The binder covers a mostly helical surface on a DUF3791 domain-containing protein from an unclassified Adlercreutzia. Arginines line one side of this patch, and acidic residues and a short loop form the other. The binder is an antibody Fv, and all structures and binding changes here are computed, not measured.

Target: MDRQREITYMQVRMARCAMRTWDATLSQVSQRFAKYDVTAYIEQNYDLLHLEGDEAVFEDVAAYVNRREAEEHAQAR

Starting design: VH: QVQLVQSGAEVRKPGASVKVSCKASGDSFTDYYISWVRQAPGQGLEWMGSIDPFFGYTAYAQKFQGRVTITADESTSTAYMELSSLRSEDTAIYYCARQDETTGGMGSWGKGTLVTVSS VL: DIQMTQSPSTLSASIGDRVTITCRASEGVSSYLAWYQQKPGKAPKLLIYKTSNLQSGAPSRFSGSGSGTDFTLTISSLQPDDFATYYCQQYKRRRQTFGGGTKLEIK

Computed backbone of the complex, before any changes:
């Protein structure tokens, strides 16, 4: 299985985790992931992330999103 | 309620391969991996690998990399574990388990398949 | 791979005792740690996931604690049904590992 396909699978698995954890639809998760460039974040960090289990990866992704939201709200004020 | 039904006991000679099946009944996917765990007589549990049955995405323990192949057939809700180049130390009970992708827990287990490797 | 070391390997205890079993990881596993109970001739049974979450159907006398590298499973008041072997398992890494097990025997 090639590296790009594995990255795509991680991105999709993280969207599934987000739907369940955030109690959100796929559309809502997709919009939030797009807003904060989550798919790019996963791709850029894949070499480290793929060593971790899905639960740990999702908590890293969620922390990244929360950090980006905090930065956005601080700038908007 | 998920039940995992494994194939029957196997006997093999060294150097052969074995393929064990694990059929899930009930809810057959989403948010779950199928994991394979073995236990040699009198020994502890040893994780072999796992598969996301929908994507075919696999992970293997380093010890088994190159000898184990885990596959799934989503249409029959069945996972397979094939171990090649068998040795006598591969004699064990082989369990499949459904591992929750969100919690990480292996909450449903098959009853195990005894694989005996002897000359 | 992360090594999981359980201690003690065997523990003798009496009904009603408070029992503590420990698990140490060779690297930090944050909170991604589960505990399993196994009786002879049976498949393992999940007790605790993510360090401290009691699995549905597991008795409330079981609890888990710890973080990083050091984890404990506690049975607050040992019952006859609790004599079994207990395994910890890390899933911080994609490559998962079990501890060697702790056999809990009647006094």
């Amino acid at each position: 299985m090639d590296r790009q396909r594995e990255i795509t699978y991680m991105q999709v698995r993280m969207a599934r985790c987000a739907m369940r954890t955030w109690d959100a639809t796929l559309s809502q998760v997709s919009q939030r992931f797009a807003k904060y460039d989550v798919t790019a974040y996963i791709e850029q960090n894949y070499d480290l992330l793929h060593l971790e289990g899905d639960e740990a990866v999702f908590e890293d992704v969620a922390a990244y999103v929360n950090r980006r939201e905090a930065e956005e709200h601080a700038q908007a004020r | 309620q998920v039940q995992l039904v494994q194939s029957g006991a196997e006997v093999r000679k060294p150097g052969a391969s074995v393929k064990v099946s694990c059929k899930a009944s009930g809810d057959s996917f989403t948010d779950y991996y199928i994991s394979w765990v073995r236990q040699a007589p009198g020994q502890g549990l040893e994780w072999m690998g796992s598969i996301d049955p929908f994507f075919g995405y696999t992970a293997y323990a380093q010890k088994f990399q190159g000898r184990v192949t885990i596959t799934a057939d989503e249409s029959t809700s069945t996972a397979y574990m094939e171990l090649s180049s068998l040795r006598s130390e591969d004699t064990a009970i082989y369990y499949c388990a459904r591992q929750d992708e969100t919690t990480g827990g292996m909450g449903s287990w098959g009853k195990g398949t005894l694989v005996t490797v002897s000359s | 791979d992360i090594q999981m070391t359980q201690s003690p390997s065997t523990l003798s205890a009496s009904i009603g005792d408070r029992v503590t079993i420990t698990c140490r990881a060779s690297e930090g596993v944050s909170s991604y740690l589960a505990w399993y109970q196994q009786k002879p001739g049976k498949a393992p049974k999940l007790l605790i996931y993510k360090t401290s979450n009691l699995q549905s159907g597991a008795p409330s006398r079981f609890s888990g604690s710890g973080s990083g590298t050091d984890f404990t499973l506690t049975i607050s008041s040992l019952q006859p049904d609790d004599f079994a072997t207990y395994y910890c398992q890390q899933y911080k890494r994609r490559r998962q590992t079990f501890g060697g097990g702790t056999k809990l025997e009647i006094k």

Binder residues are marked VH or VL and numbered sequentially along each chain. Each variant is made from, and compared with, the best design so far, the incumbent.

## VH Y57S and VL R94K

VH Y57 rests on target R13, and VL R94 makes a backbone hydrogen bond with target L51. Should this variant bind worse than the incumbent?

Prediction: No, about the same, so the starting design stays.

VH S57 touches target Y9 instead. VL K94 keeps the backbone bond and adds one to target H50's backbone, but sits near positively charged R13. Gains and losses may cancel.

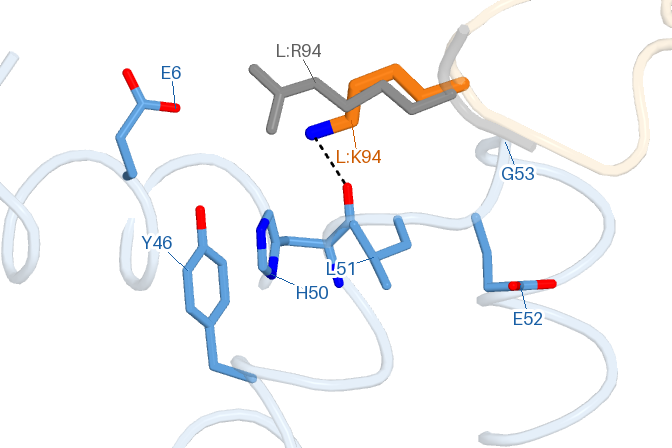
VL R94K by the target's H50–G53 stretch, with the old side chain gray, the new one orange and target residues blue. Here and below, any dashes link polar atoms that lie close in one sampled model; the discussion ignores those that don't recur across predictions.

## VH D31N and F55Y

VH D31 forms a salt bridge with target R20, while VH F55 lies against target Y9, V12 and R16. Gain, loss or neutral?

Prediction: Neutral, and neither substitution is kept.

VH N31 trades the bridge for a backbone hydrogen bond, and VH Y55 still covers target V12 and R16. The bridge seems dispensable.

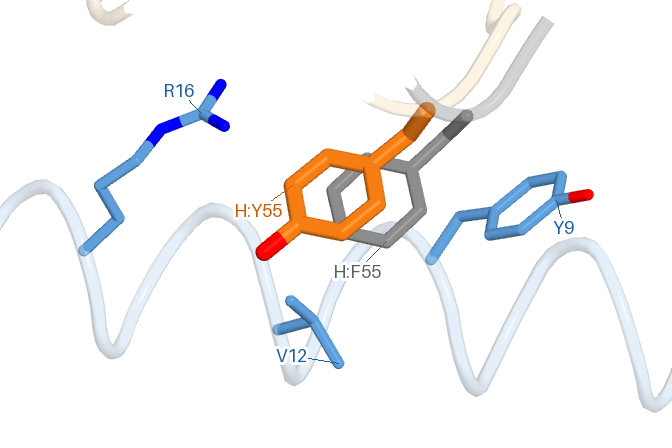
VH F55Y with target Y9, V12 and R16.

## VH F55L

Leucine replaces the CDR-H2 ring that meets target Y9, V12 and R16. Is that favorable for binding?

Prediction: Yes, favorable. This variant becomes the incumbent.

VH L55 packs against target V12 and R13. A smaller, branched hydrophobe may fit this helix face better than a flat ring.

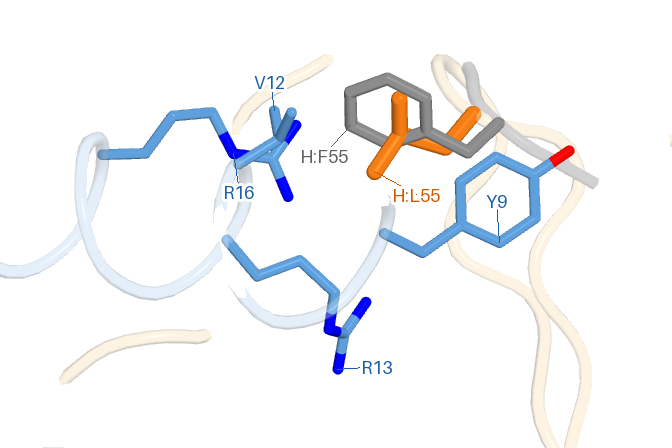
VH F55L with target Y9, V12, R13 and R16.

## VH D31N and F54L

VH D31 now only grazes target R20, as VH F54 does target R16. What do these substitutions do to predicted affinity?

Prediction: They leave it about where it is, and the incumbent stands.

VH N31 makes a backbone hydrogen bond to target R20, while VH L54 remains marginal. Both positions probably contribute little here.

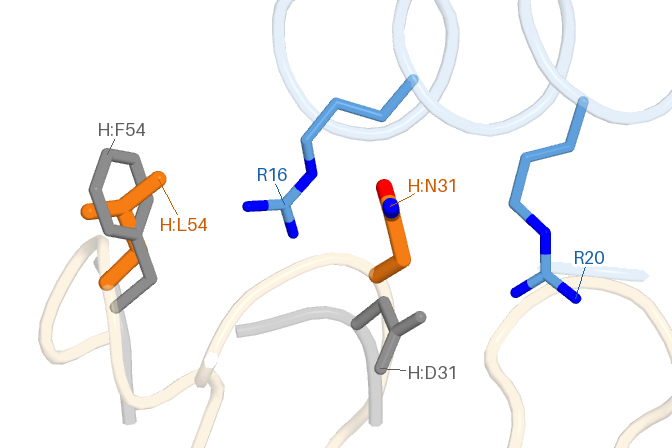
VH D31N and F54L near target R16 and R20.

## VH T102N and VL Y32N

VH T102 hydrogen-bonds to target R20. VL Y32 lies across target E55, A56 and E59, hydrogen-bonding to the last. These substitutions would impair recognition: true?

Prediction: True, and severely. Both are dropped.

No reliable bound arrangement emerges, so there are no new contacts to read. Disturbing both sides of the patch at once may be too much.

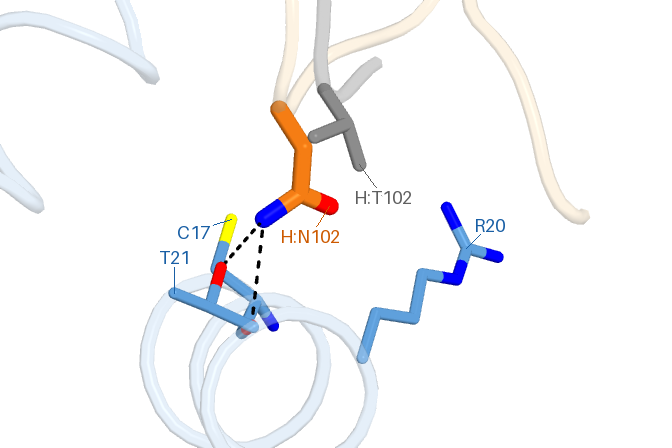
VH T102N near target C17, R20 and T21.

## VH D52H

VH D52 forms salt bridges with target R13 and R16. Should histidine here bind worse than the incumbent?

Prediction: Yes, worse, so aspartate stays.

VH H52 only brushes target R16. A largely uncharged ring probably cannot replace a carboxylate between arginines.

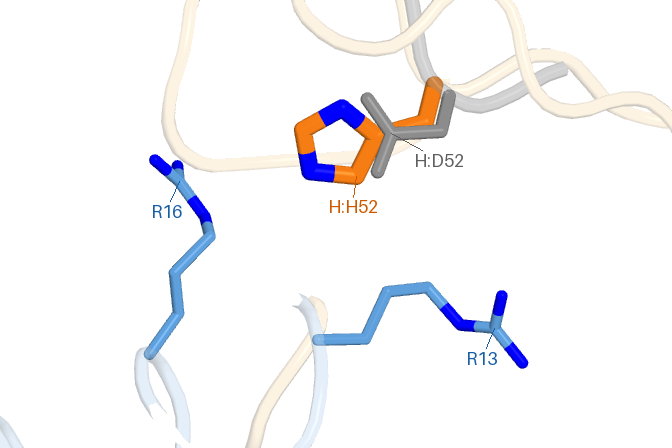
VH D52H with target R13 and R16.

## VH Y57F and G104L

VH Y57 now contacts target E6, Y9 and R13, and the backbone of VH G104 hydrogen-bonds to target E55. Gain, loss or neutral?

Prediction: Loss. The incumbent is unchanged.

VH F57 loses target R13. VH L104 presses against target E55 without the hydrogen bond, and VL Y91 loses touch with that glutamate. Leucine may crowd the spot, though either substitution could be responsible.

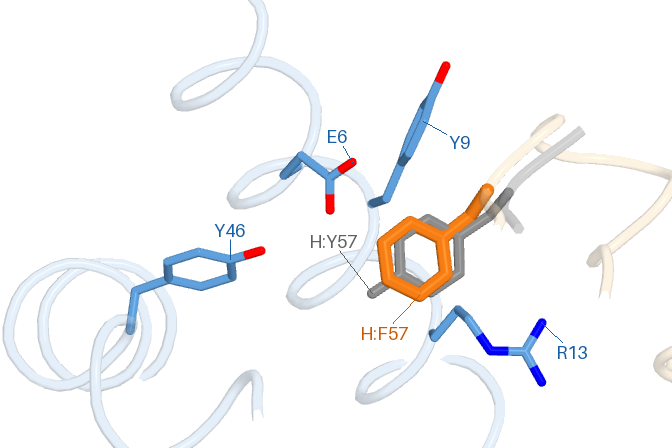
VH Y57F with target E6, Y9, R13 and Y46.

## VL K92T

VL K92 makes a salt bridge with target E52 and a backbone hydrogen bond with target G53. Is threonine a favorable change?

Prediction: No, unfavorable, so lysine stays.

The backbone bond survives, but the bridge goes, as does that between VL K50 and target E59. This acidic stretch appears to reward a long, positive side chain.

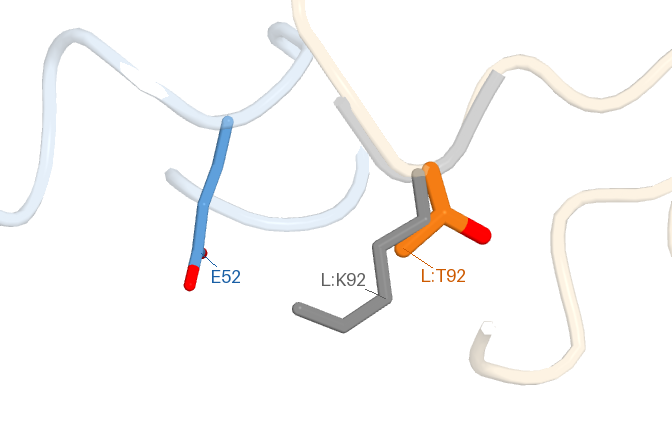
VL K92T beside target E52.

## VH D52S and Y57N

VH D52 pairs with target R13 and R16, and VH Y57 covers target E6, Y9 and R13. What happens to predicted affinity?

Prediction: It falls sharply, and the variant is discarded.

The Fv cannot be placed with confidence. Losing the aspartate's charge is a plausible cause, given VH D52H, but VH Y57N may add to it.

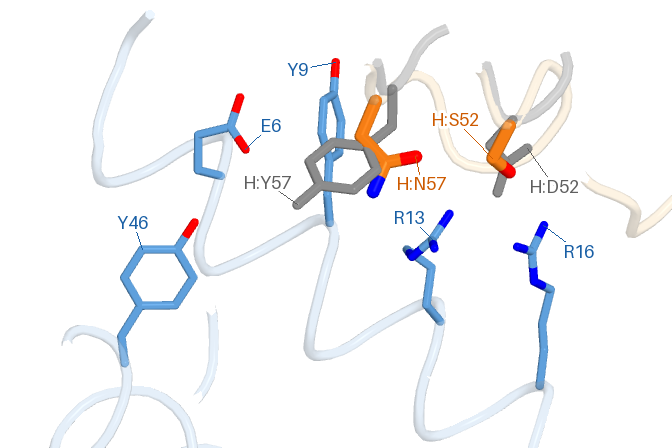
VH Y57N and D52S laid onto the incumbent's pose, with target E6, Y9, R13, R16 and Y46.

## VH Y33F and VL Y91L

VH Y33 hydrogen-bonds to target R13 and D54, and VL Y91 leans on target E55. Is it true that this pair would impair recognition?

Prediction: Not true; recognition holds steady. Neither is carried forward.

VH F33 packs on target R13 without hydrogen bonds, and VL L91 just reaches target G53. The contacts do not explain why these losses cost so little.

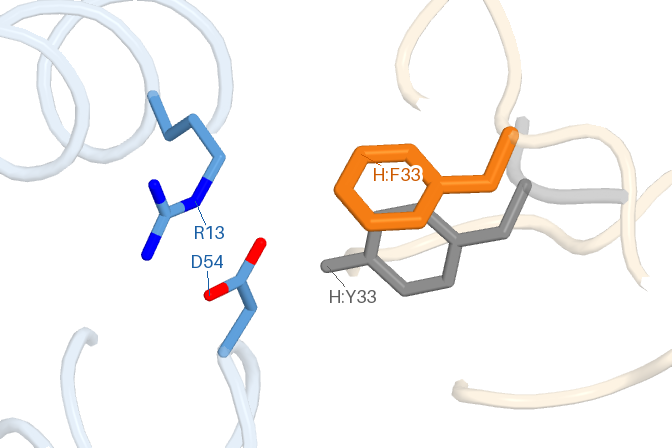
VH Y33F with target R13 and D54.

## VL Y32N

This time the tyrosine spanning target E55, A56 and E59 changes alone. Should the variant bind worse?

Prediction: Yes, worse, and it is set aside.

VL N32 hydrogen-bonds to target E55 but gives up the packing, which suggests this helix needs nonpolar cover. The earlier pairing fared worse still, so VH T102N probably contributed there.

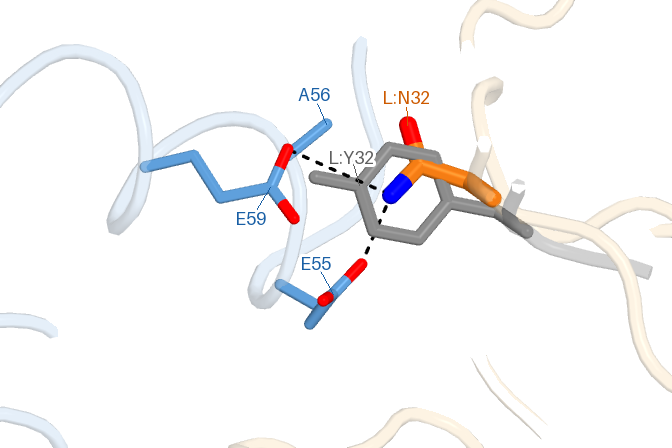
VL Y32N with target E55, A56 and E59.

## VH Y57F and VL R94Y

VH Y57 touches target E6, Y9 and R13. VL R94 now has a salt bridge to target E6, besides its backbone bond with L51. Gain, loss or neutral?

Prediction: Loss, so both are dropped.

VH F57 retains only target R13. VL Y94 keeps the backbone bond and packs on target L51, but the E6 bridge goes. Lost charge may matter, although VH Y57F has now appeared in two losing pairs.

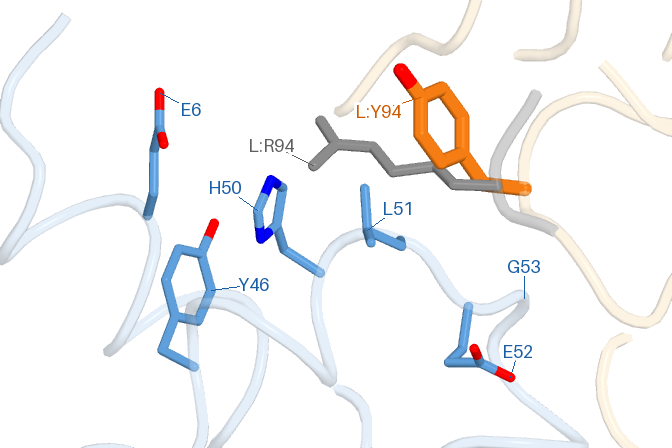
VL R94Y with target E6, Y46 and the H50–G53 stretch.

## VL Y32F and R94K

VL Y32 covers target E55, A56 and E59, hydrogen-bonding to E59, while VL R94 engages target E6 and L51. Is this pair favorable?

Prediction: Yes, favorable. Both join VH F55L in the new incumbent.

VL F32 preserves the packing without the hydroxyl. VL K94 exchanges the bridge for a hydrogen bond to target H50's backbone, and VH Y57 gains one to target E6. Ring packing and a grip on the loop seem to suffice, but neither substitution can be credited alone.

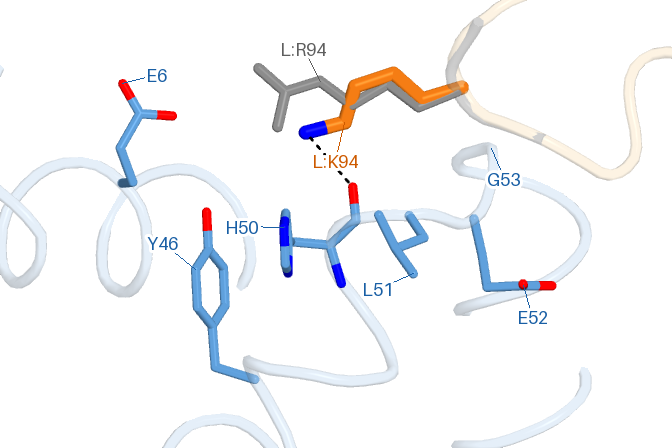
VL R94K with target E6, Y46 and the H50–G53 stretch.

## VH D31R and E101Y

VH D31 makes a backbone hydrogen bond to target R20. VH E101 forms a salt bridge with target R16 but sits close to acidic D54. How does predicted affinity respond?

Prediction: It hardly moves, and the incumbent stays.

VH R31 keeps the bond while bringing like charges together. VH Y101 packs along target R16, C17 and R20, hydrogen-bonding to R20. New packing and relief from repulsion with D54 may offset the lost bridge.

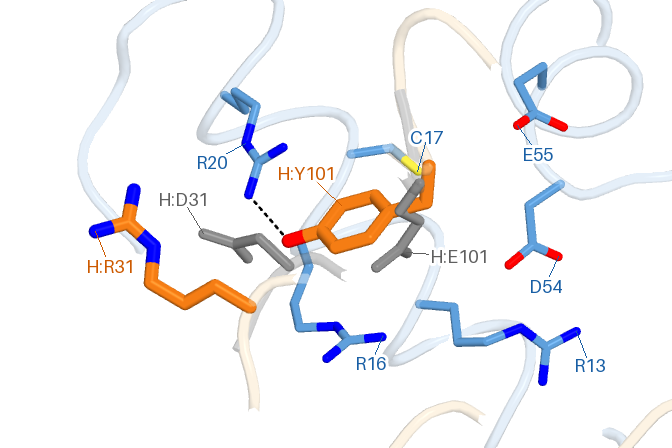
VH E101Y and D31R among target R13, R16, C17, R20, D54 and E55.

## VH Y57G and VL F32L

VH Y57 contacts target E6, Y9 and R13, and VL F32 covers target E55, A56 and E59. These substitutions would impair recognition: true?

Prediction: Not true; recognition is about the same. Neither is adopted.

VH G57 scarcely reaches target Y9, but VL L32 covers the same residues as phenylalanine. Apparently neither position strictly needs a ring.

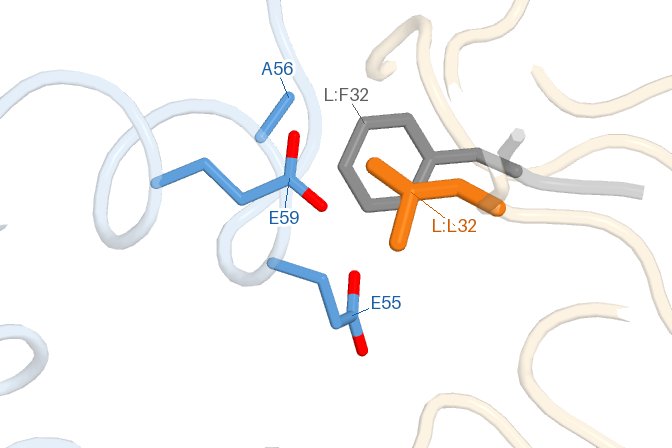
VL F32L with target E55, A56 and E59.

## VH T103S and G104D

In CDR-H3, VH T103 skims target E55 and the backbone of VH G104 hydrogen-bonds to it. Should this variant bind worse?

Prediction: No, better. Both substitutions are kept.

VH S103 has no stable contact, and VH D104 sits against target E55 despite their like charges. These contacts do not explain the gain. The loops may settle differently, since VH T30 and D31 now engage target R16 and VH Y33 bonds to target D54.

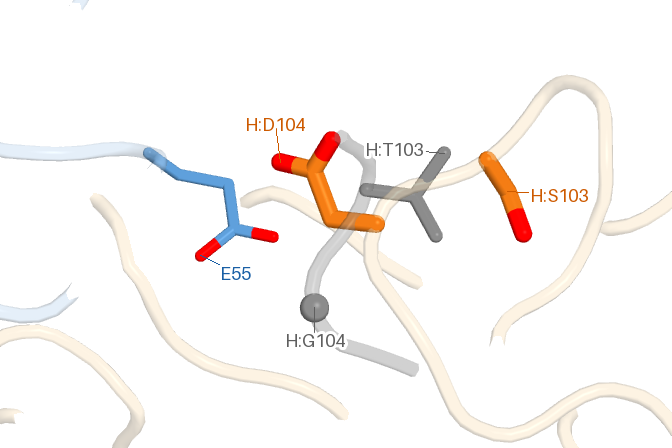
VH G104D and T103S beside target E55.

## What the target wants

The best design carries VH F55L, T103S and G104D with VL Y32F and R94K. It is predicted to bind far better than the start, with moderate confidence in the modelled interface.

Best design: VH: QVQLVQSGAEVRKPGASVKVSCKASGDSFTDYYISWVRQAPGQGLEWMGSIDPFLGYTAYAQKFQGRVTITADESTSTAYMELSSLRSEDTAIYYCARQDETSDGMGSWGKGTLVTVSS VL: DIQMTQSPSTLSASIGDRVTITCRASEGVSSFLAWYQQKPGKAPKLLIYKTSNLQSGAPSRFSGSGSGTDFTLTISSLQPDDFATYYCQQYKRKRQTFGGGTKLEIK

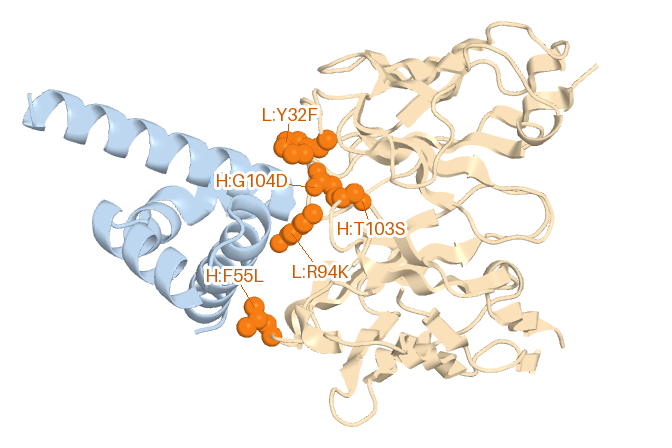
The whole complex, with the target pale blue, the binder pale orange and side chains that differ from the start as orange spheres.

On the basic side, the predictions favor leucine at VH 55, against target Y9, V12 and R13. They also favor aspartate at VH 52, although its salt bridges are not evident in the best design, where VH D31 pairs with target R16.

On the acidic side, they favor a sizable nonpolar side chain at VL 32 over target E55, A56 and E59, and lysine at VL 92 facing target E52. Lysine at VL 94, holding the backbone of target H50 and L51, and the VH S103–D104 combination are supported only as paired changes.

VH 31 and 54 look tolerant, while VH 57 gives mixed results. The changes to avoid, on these predictions, are removing the charge at VH 52 or VL 92 and putting a small polar residue such as asparagine at VL 32. VH T102N, Y57F, Y57N and G104L and VL R94Y deserve caution, having appeared only in losing pairs.